# Mutating a minibinder against biotin carboxyl carrier protein

The target is biotin carboxyl carrier protein from Corynebacterium.

Target sequence: MGKNIAEQKHKEECDKVKTMFICAPFAGIVHYHVSPGQKIATGELVASVEAVKLEAPLVAPGPGVVAVVHYEDHVDVSGGDKLLELKEAE

Starting binder: GNMIVITETVEFRSKGKTFYIDMVAEISKKKIELPPPRLRDEDGNYRDIDLENEKQRKALMEAMEEIQEEAAKEYDELLQ

All structures and binding effects here come from computation, and none has been measured.

## Trial 1: Met61Trp

Modelled against the target, Met61Trp shows a large loss in affinity. In the template (the best design so far), Met61 sits on the binder's helix and lies against the target's Leu54, Glu55 and Ala56. With tryptophan there, no reliable bound arrangement emerges. A flexible methionine can probably follow this strand's surface in a way that a broad, rigid indole cannot.

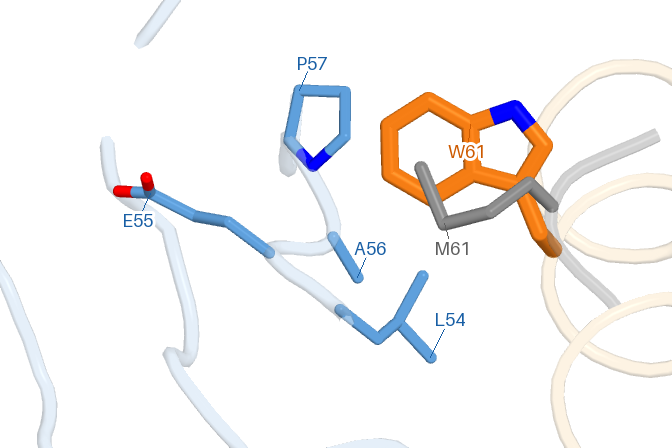
Met61Trp beside target Leu54, Glu55, Ala56 and Pro57, with the old side chain gray, the new one orange and target residues blue. Only one of the repeated predictions is pictured each time, with dashes for its possible hydrogen bonds; the text follows the consensus of the predictions, so the two can differ.

## Trial 2: Gln68Ser

Gln68Ser is a large predicted loss for binding. From the same helix, Gln68 hydrogen bonds to the backbone of target Pro57 and Val59 and rests against Val59. The serine variant has no convincing placement on the target. Serine can form hydrogen bonds too, but it is probably too short to reach that strand.

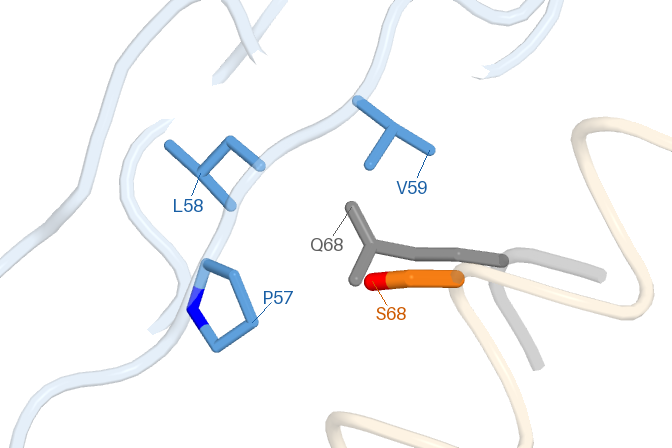
Gln68Ser near target Pro57, Leu58 and Val59.

## Trial 3: Gln68Met

The Gln68Met mutant is predicted to bind far less avidly than the template. Again the complex cannot be modelled with confidence. Methionine has roughly glutamine's reach but lacks its amide, which suggests that the target backbone at Pro57 and Val59 needs a well-placed hydrogen-bonding partner as well as something to fill the space.

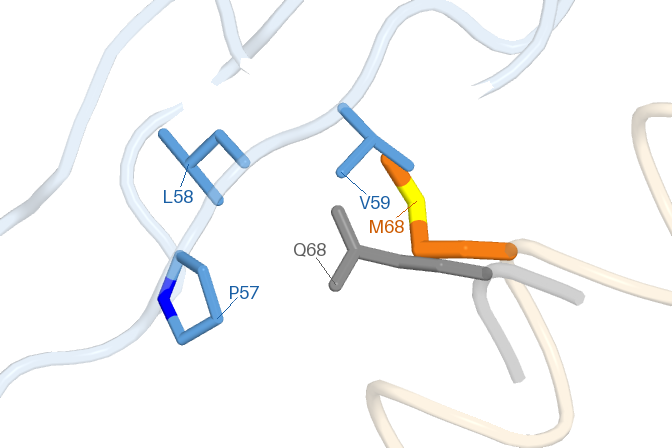
Gln68Met near target Pro57, Leu58 and Val59.

## Trial 4: Lys30Glu

The computed verdict on Lys30Glu is a much improved binder. This loop residue makes a backbone-to-backbone hydrogen bond with target Thr19 both before and after, so the contacts alone don't explain the gain. Target Lys16 and Lys18 are nearby, and removing a positive charge may relieve repulsion. Lys30Glu goes into the template.

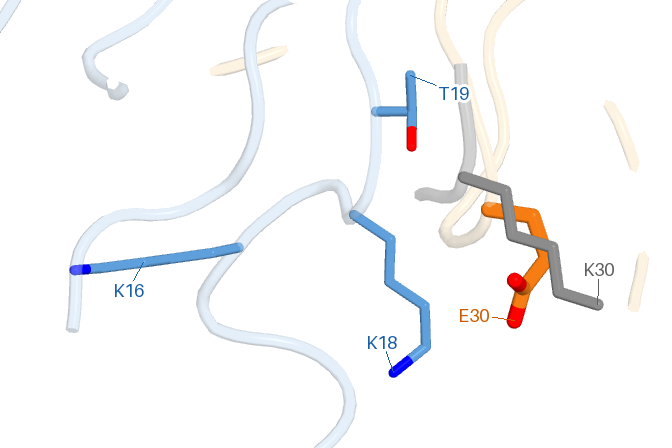
Lys30Glu with target Lys16, Lys18 and Thr19.

## Trial 5: Leu79Asn

Given Leu79Asn, the variant is expected to surpass the template in binding. Leu79, near the end of the binder's helix, leans on target Lys16. Asparagine keeps that contact and adds a hydrogen bond to the backbone of target Val17, while binder Glu30 gains a salt bridge with target Lys18. A small amide plausibly suits this charged loop better than leucine does. The mutation is carried forward.

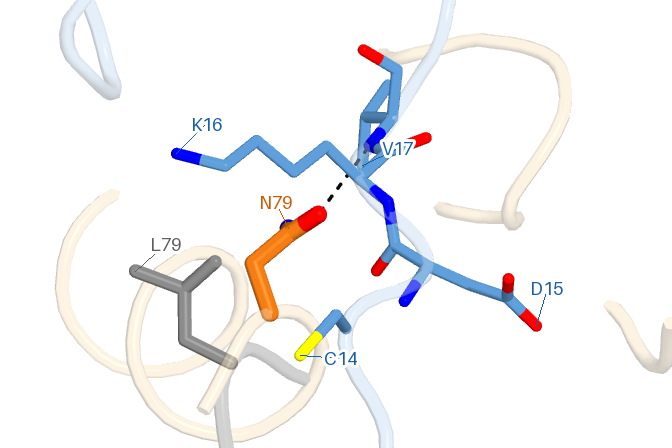
Leu79Asn with target Cys14, Asp15, Lys16 and Val17.

## Trial 6: Ala71Gln/Tyr75His

In the Ala71Gln/Tyr75His variant, the binder's predicted hold on the target is much weaker. Both positions are on the helix. Gln71 settles against target Pro61, which alanine only grazes. Tyr75, however, covers target Val17, Met20, Pro61, Gly62 and Pro63, and histidine trades that patch for packing and a hydrogen bond with target Glu88.

Binder Lys29 and Glu30 also lose their contacts with target Lys18, and new contacts from binder Ile32, Pro36 and Asn79 don't compensate. Uncovering the largely nonpolar patch is a likely cause, though neither mutation is tested alone.

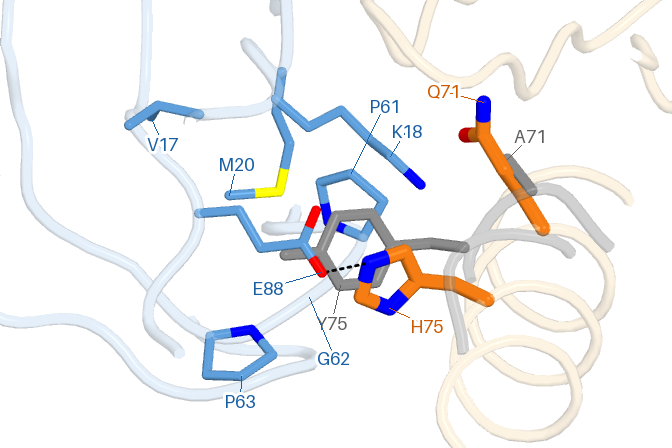
Ala71Gln/Tyr75His with target Val17, Lys18, Met20, Pro61, Gly62, Pro63 and Glu88.

## Trial 7: Leu51Pro

Leu51Pro brings a steep drop in computed affinity. Leu51 reaches from a binder loop to target Phe26 and Leu54, a natural hydrophobic match. The proline variant finds no dependable binding mode. Proline has less reach and restricts the backbone, and either could disrupt this contact.

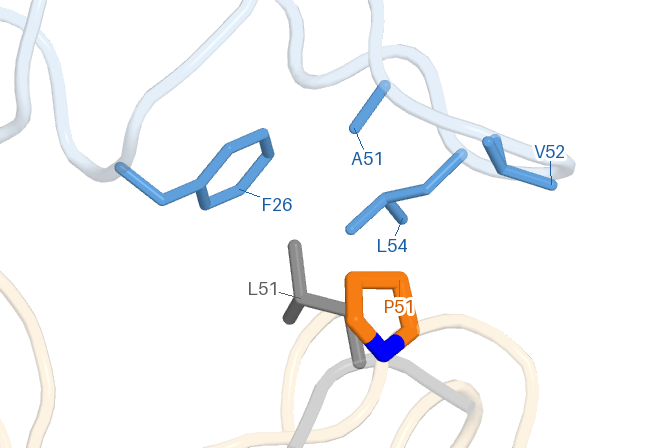
Leu51Pro near target Phe26, Ala51, Val52 and Leu54.

## Trial 8: Ile32Thr

Ile32Thr is a major loss for predicted binding. Ile32 lies on the binder's third strand, pairing through its backbone with target Thr19 and Phe21 while its side chain meets target Val17, Met20 and Pro61. Threonine keeps the pairing and the Pro61 contact but lets go of Val17 and Met20.

Target Lys18 also changes partners, from binder Lys29 and Glu30 to Ser28 and Tyr75. The likely problem is a polar hydroxyl in a hydrophobic spot.

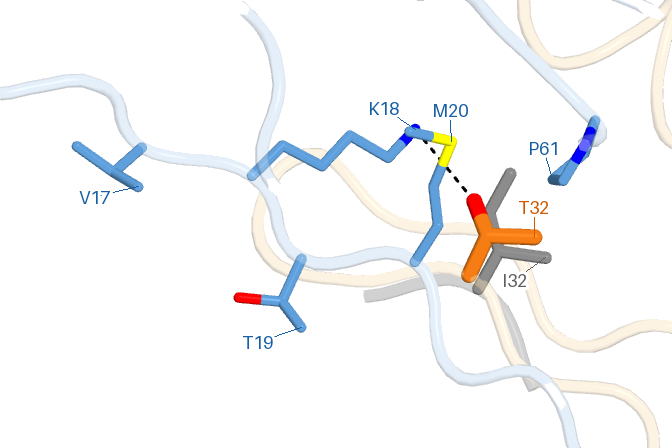
Ile32Thr with target Val17, Lys18, Thr19, Met20 and Pro61.

## Trial 9: Glu33Trp

The Glu33Trp mutant should, by prediction, bind much less avidly than the template. Glu33, next along the binder strand, lies against target Phe21 and Cys23. Tryptophan might look like a good partner for phenylalanine, yet it keeps only the Cys23 contact. Binder Lys29 and Glu30 again come away from target Lys18, so the bulky ring may be disturbing the neighboring stretch of chain.

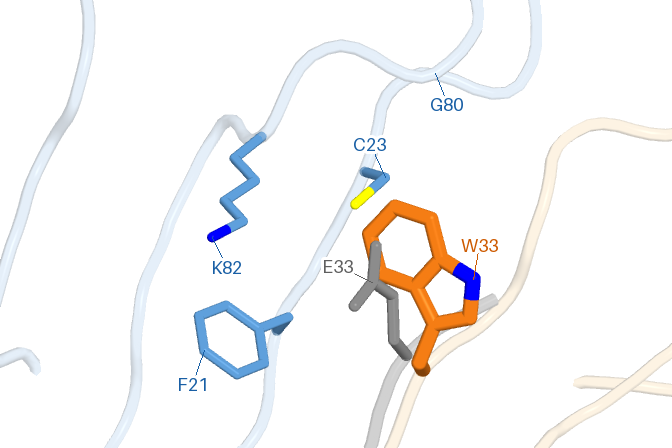
Glu33Trp with target Phe21, Cys23, Gly80 and Lys82.

## Trial 10: Leu34Ile/Met64Ile

For Leu34Ile/Met64Ile, the predicted verdict is an improved binder. Loop position 34 only brushes target Cys23 with either side chain. On the helix, Met64 contacts target Pro25 and Ala56, whereas Ile64 contacts Pro25 and Phe26. Binder Met61 gains packing against target Glu55, and binder Asn79 loses its hydrogen bond to target Val17.

A compact, branched side chain beside the proline and phenylalanine rings could explain the gain, but the mutations arrive together and neither can take sole credit. Both join the template.

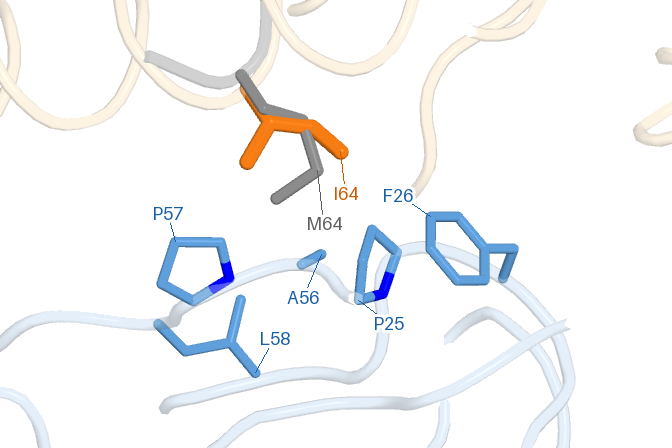
Met64Ile with target Pro25, Phe26, Ala56, Pro57 and Leu58.

## Trial 11: Glu30Leu/Glu33Asp

With Glu30Leu/Glu33Asp, the variant is expected to roughly equal the template in binding. Leu30 keeps the backbone hydrogen bond to target Thr19 but drops glutamate's packing against target Lys18. The shorter Asp33 hardly reaches target Phe21 and Cys23, and binder Tyr75 slips off target Met20.

Unless the two mutations offset each other, position 30 doesn't need a negative charge, and the earlier gain may owe more to removing lysine. The template keeps both glutamates.

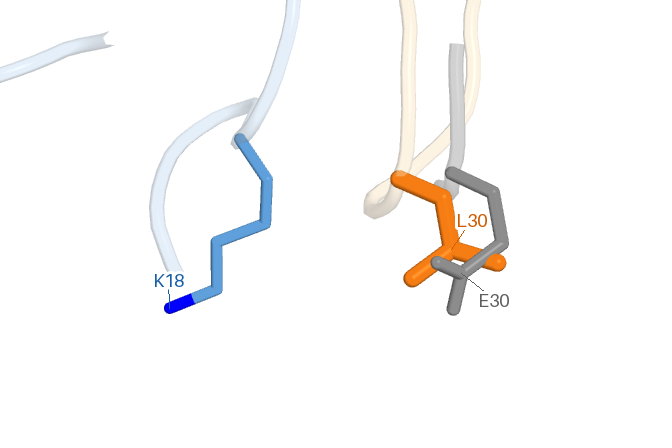
Glu30Leu beside target Lys18.

## Trial 12: Ile32Val

In the Ile32Val variant, the modelled hold on the target is essentially unchanged. Valine preserves the strand pairing and the contacts with target Met20 and Pro61, giving up Val17. Binder Tyr75 loses target Val17 and Pro63 but gains a hydrogen bond to target Glu88.

Valine and threonine have nearly the same shape, so their different outcomes suggest that staying nonpolar matters more here than isoleucine's extra carbon. Ile32 remains in the template.

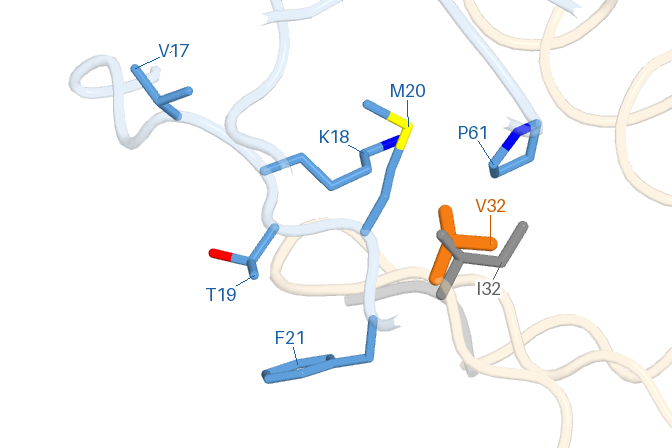
Ile32Val with target Val17, Lys18, Thr19, Met20, Phe21 and Pro61.

## Trial 13: Asp50Asn

Modelled against the target, Asp50Asn shows no real change in affinity. Neither side chain at this binder loop position makes a lasting contact with the target, which probably explains why removing the charge matters so little. The template keeps Asp50.

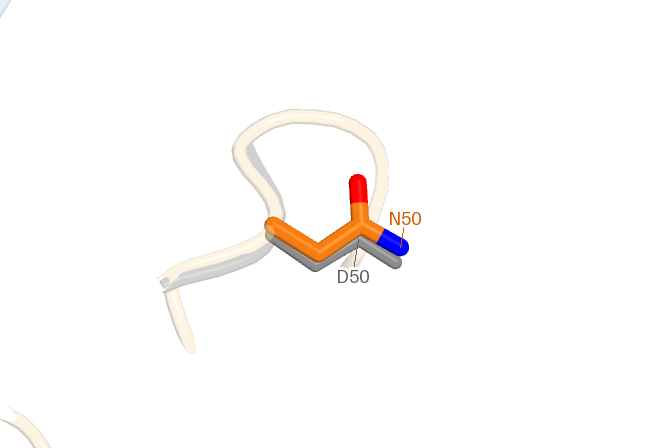
Asp50Asn, with no target residue close enough to be drawn.

## Trial 14: Pro36Trp

Pro36Trp is a heavy loss for computed binding. Pro36 sits in a binder loop against target Pro25, Gly79 and Gly80. Tryptophan touches the same residues, and the only contact lost is between binder Glu33 and target Cys23, which hardly accounts for so large an effect. Proline's small, rigid ring may hold the loop in a shape that fits this surface.

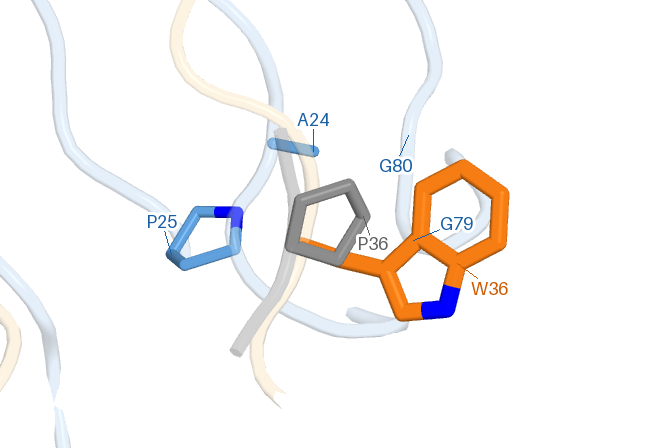
Pro36Trp with target Ala24, Pro25, Gly79 and Gly80.

## Trial 15: Gln68Lys

The Gln68Lys mutant is expected to bind far less avidly than the template. No trustworthy complex emerges to replace the one in which Gln68 bonds to target Pro57 and Val59. Lysine is long and can donate hydrogen bonds, but it cannot accept them and it carries a charge. The target strand seems to favor a neutral amide that can do both.

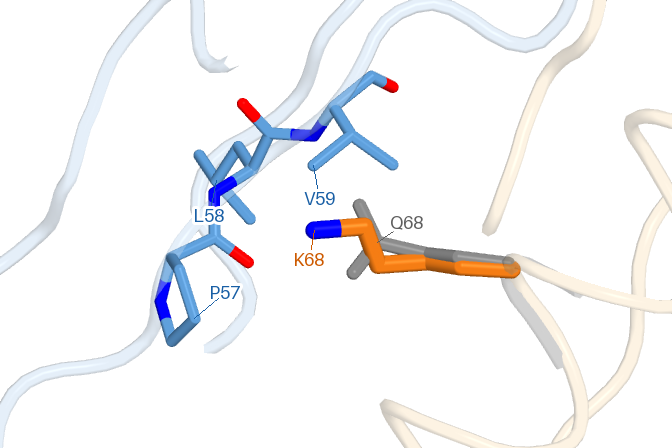
Gln68Lys, laid onto the earlier design's pose, near target Pro57, Leu58 and Val59.

## Trial 16: Leu51Lys/Gln68Ile

The prediction for Leu51Lys/Gln68Ile is a severely impaired binder. The model cannot settle on a bound position. Lysine puts a charge where leucine meets target Phe26 and Leu54, and isoleucine cannot supply glutamine's hydrogen bonds to the target backbone. Given the other results at position 68, that change could be enough, so the effect of Lys51 remains unclear.

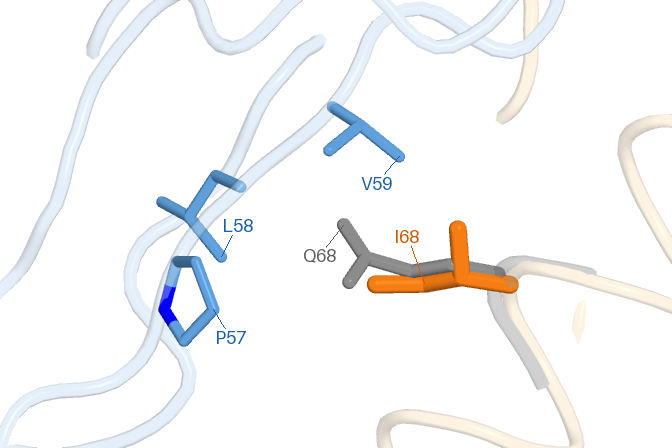
Gln68Ile, laid onto the earlier design's pose, near target Pro57, Leu58 and Val59.

## Trial 17: Leu51Ile/Leu60Arg

Given Leu51Ile/Leu60Arg, the variant is expected to fall far short of the template in binding. Its placement on the target is again uncertain. In the template, loop residue Leu51 and helix residue Leu60 both contact target Phe26, and Leu51 also meets target Leu54. Arginine brings charge into this hydrophobic cluster and isoleucine alters its shape, but their effects can't be separated.

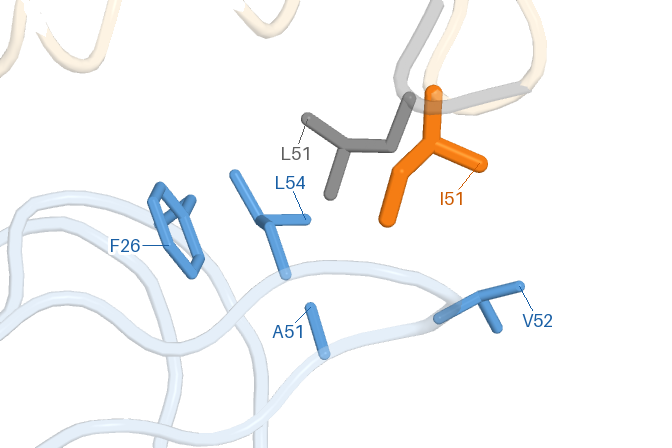
Leu51Ile, laid onto the earlier design's pose, near target Phe26, Ala51, Val52 and Leu54.

## The resulting design

The best design overall comes from trial 10 and carries Lys30Glu/Leu34Ile/Met64Ile/Leu79Asn. Its interface is modelled with confidence, and it is predicted to bind far better than the starting design.

Final binder: GNMIVITETVEFRSKGKTFYIDMVAEISKEKIEIPPPRLRDEDGNYRDIDLENEKQRKALMEAIEEIQEEAAKEYDELNQ

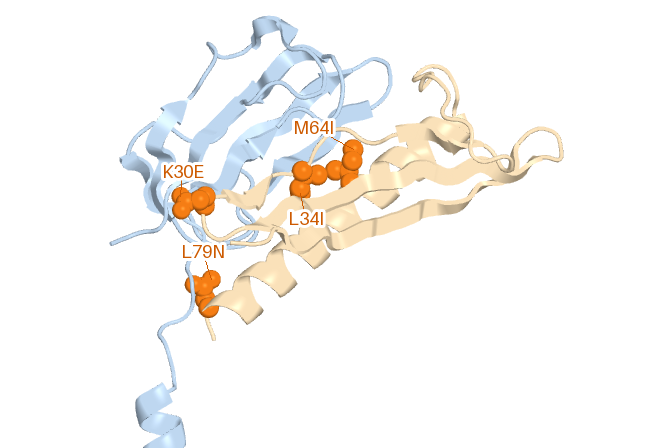
The whole final complex, with the target pale blue, the binder pale orange and side chains that differ from the start shown as orange spheres.

## What this target wants from a binder

The predictions favor a glutamine at binder position 68, facing the backbone of target Pro57 and Val59. Serine, methionine and lysine each fare far worse. They also favor a binder strand paired with target Thr19 and Phe21, with nonpolar isoleucine or valine at position 32.

Two largely hydrophobic patches carry much of the remaining modelled interface. Target Val17, Met20 and Pro61 are covered by binder Ile32 and Tyr75. Target Pro25, Phe26 and Leu54 are met by binder Pro36, Leu51, Leu60, Met61 and Ile64, all nonpolar and moderate in size. Near target Lys16 and Lys18, the predictions prefer glutamate to lysine at binder position 30, with leucine apparently tolerated, and asparagine to leucine at 79.

The changes to avoid, on these predictions, are tryptophan at binder positions 33, 36 or 61, threonine at 32 and proline at 51. Replacing Tyr75 or putting charge at 51 or 60 also looks risky, although that evidence comes only from double mutants.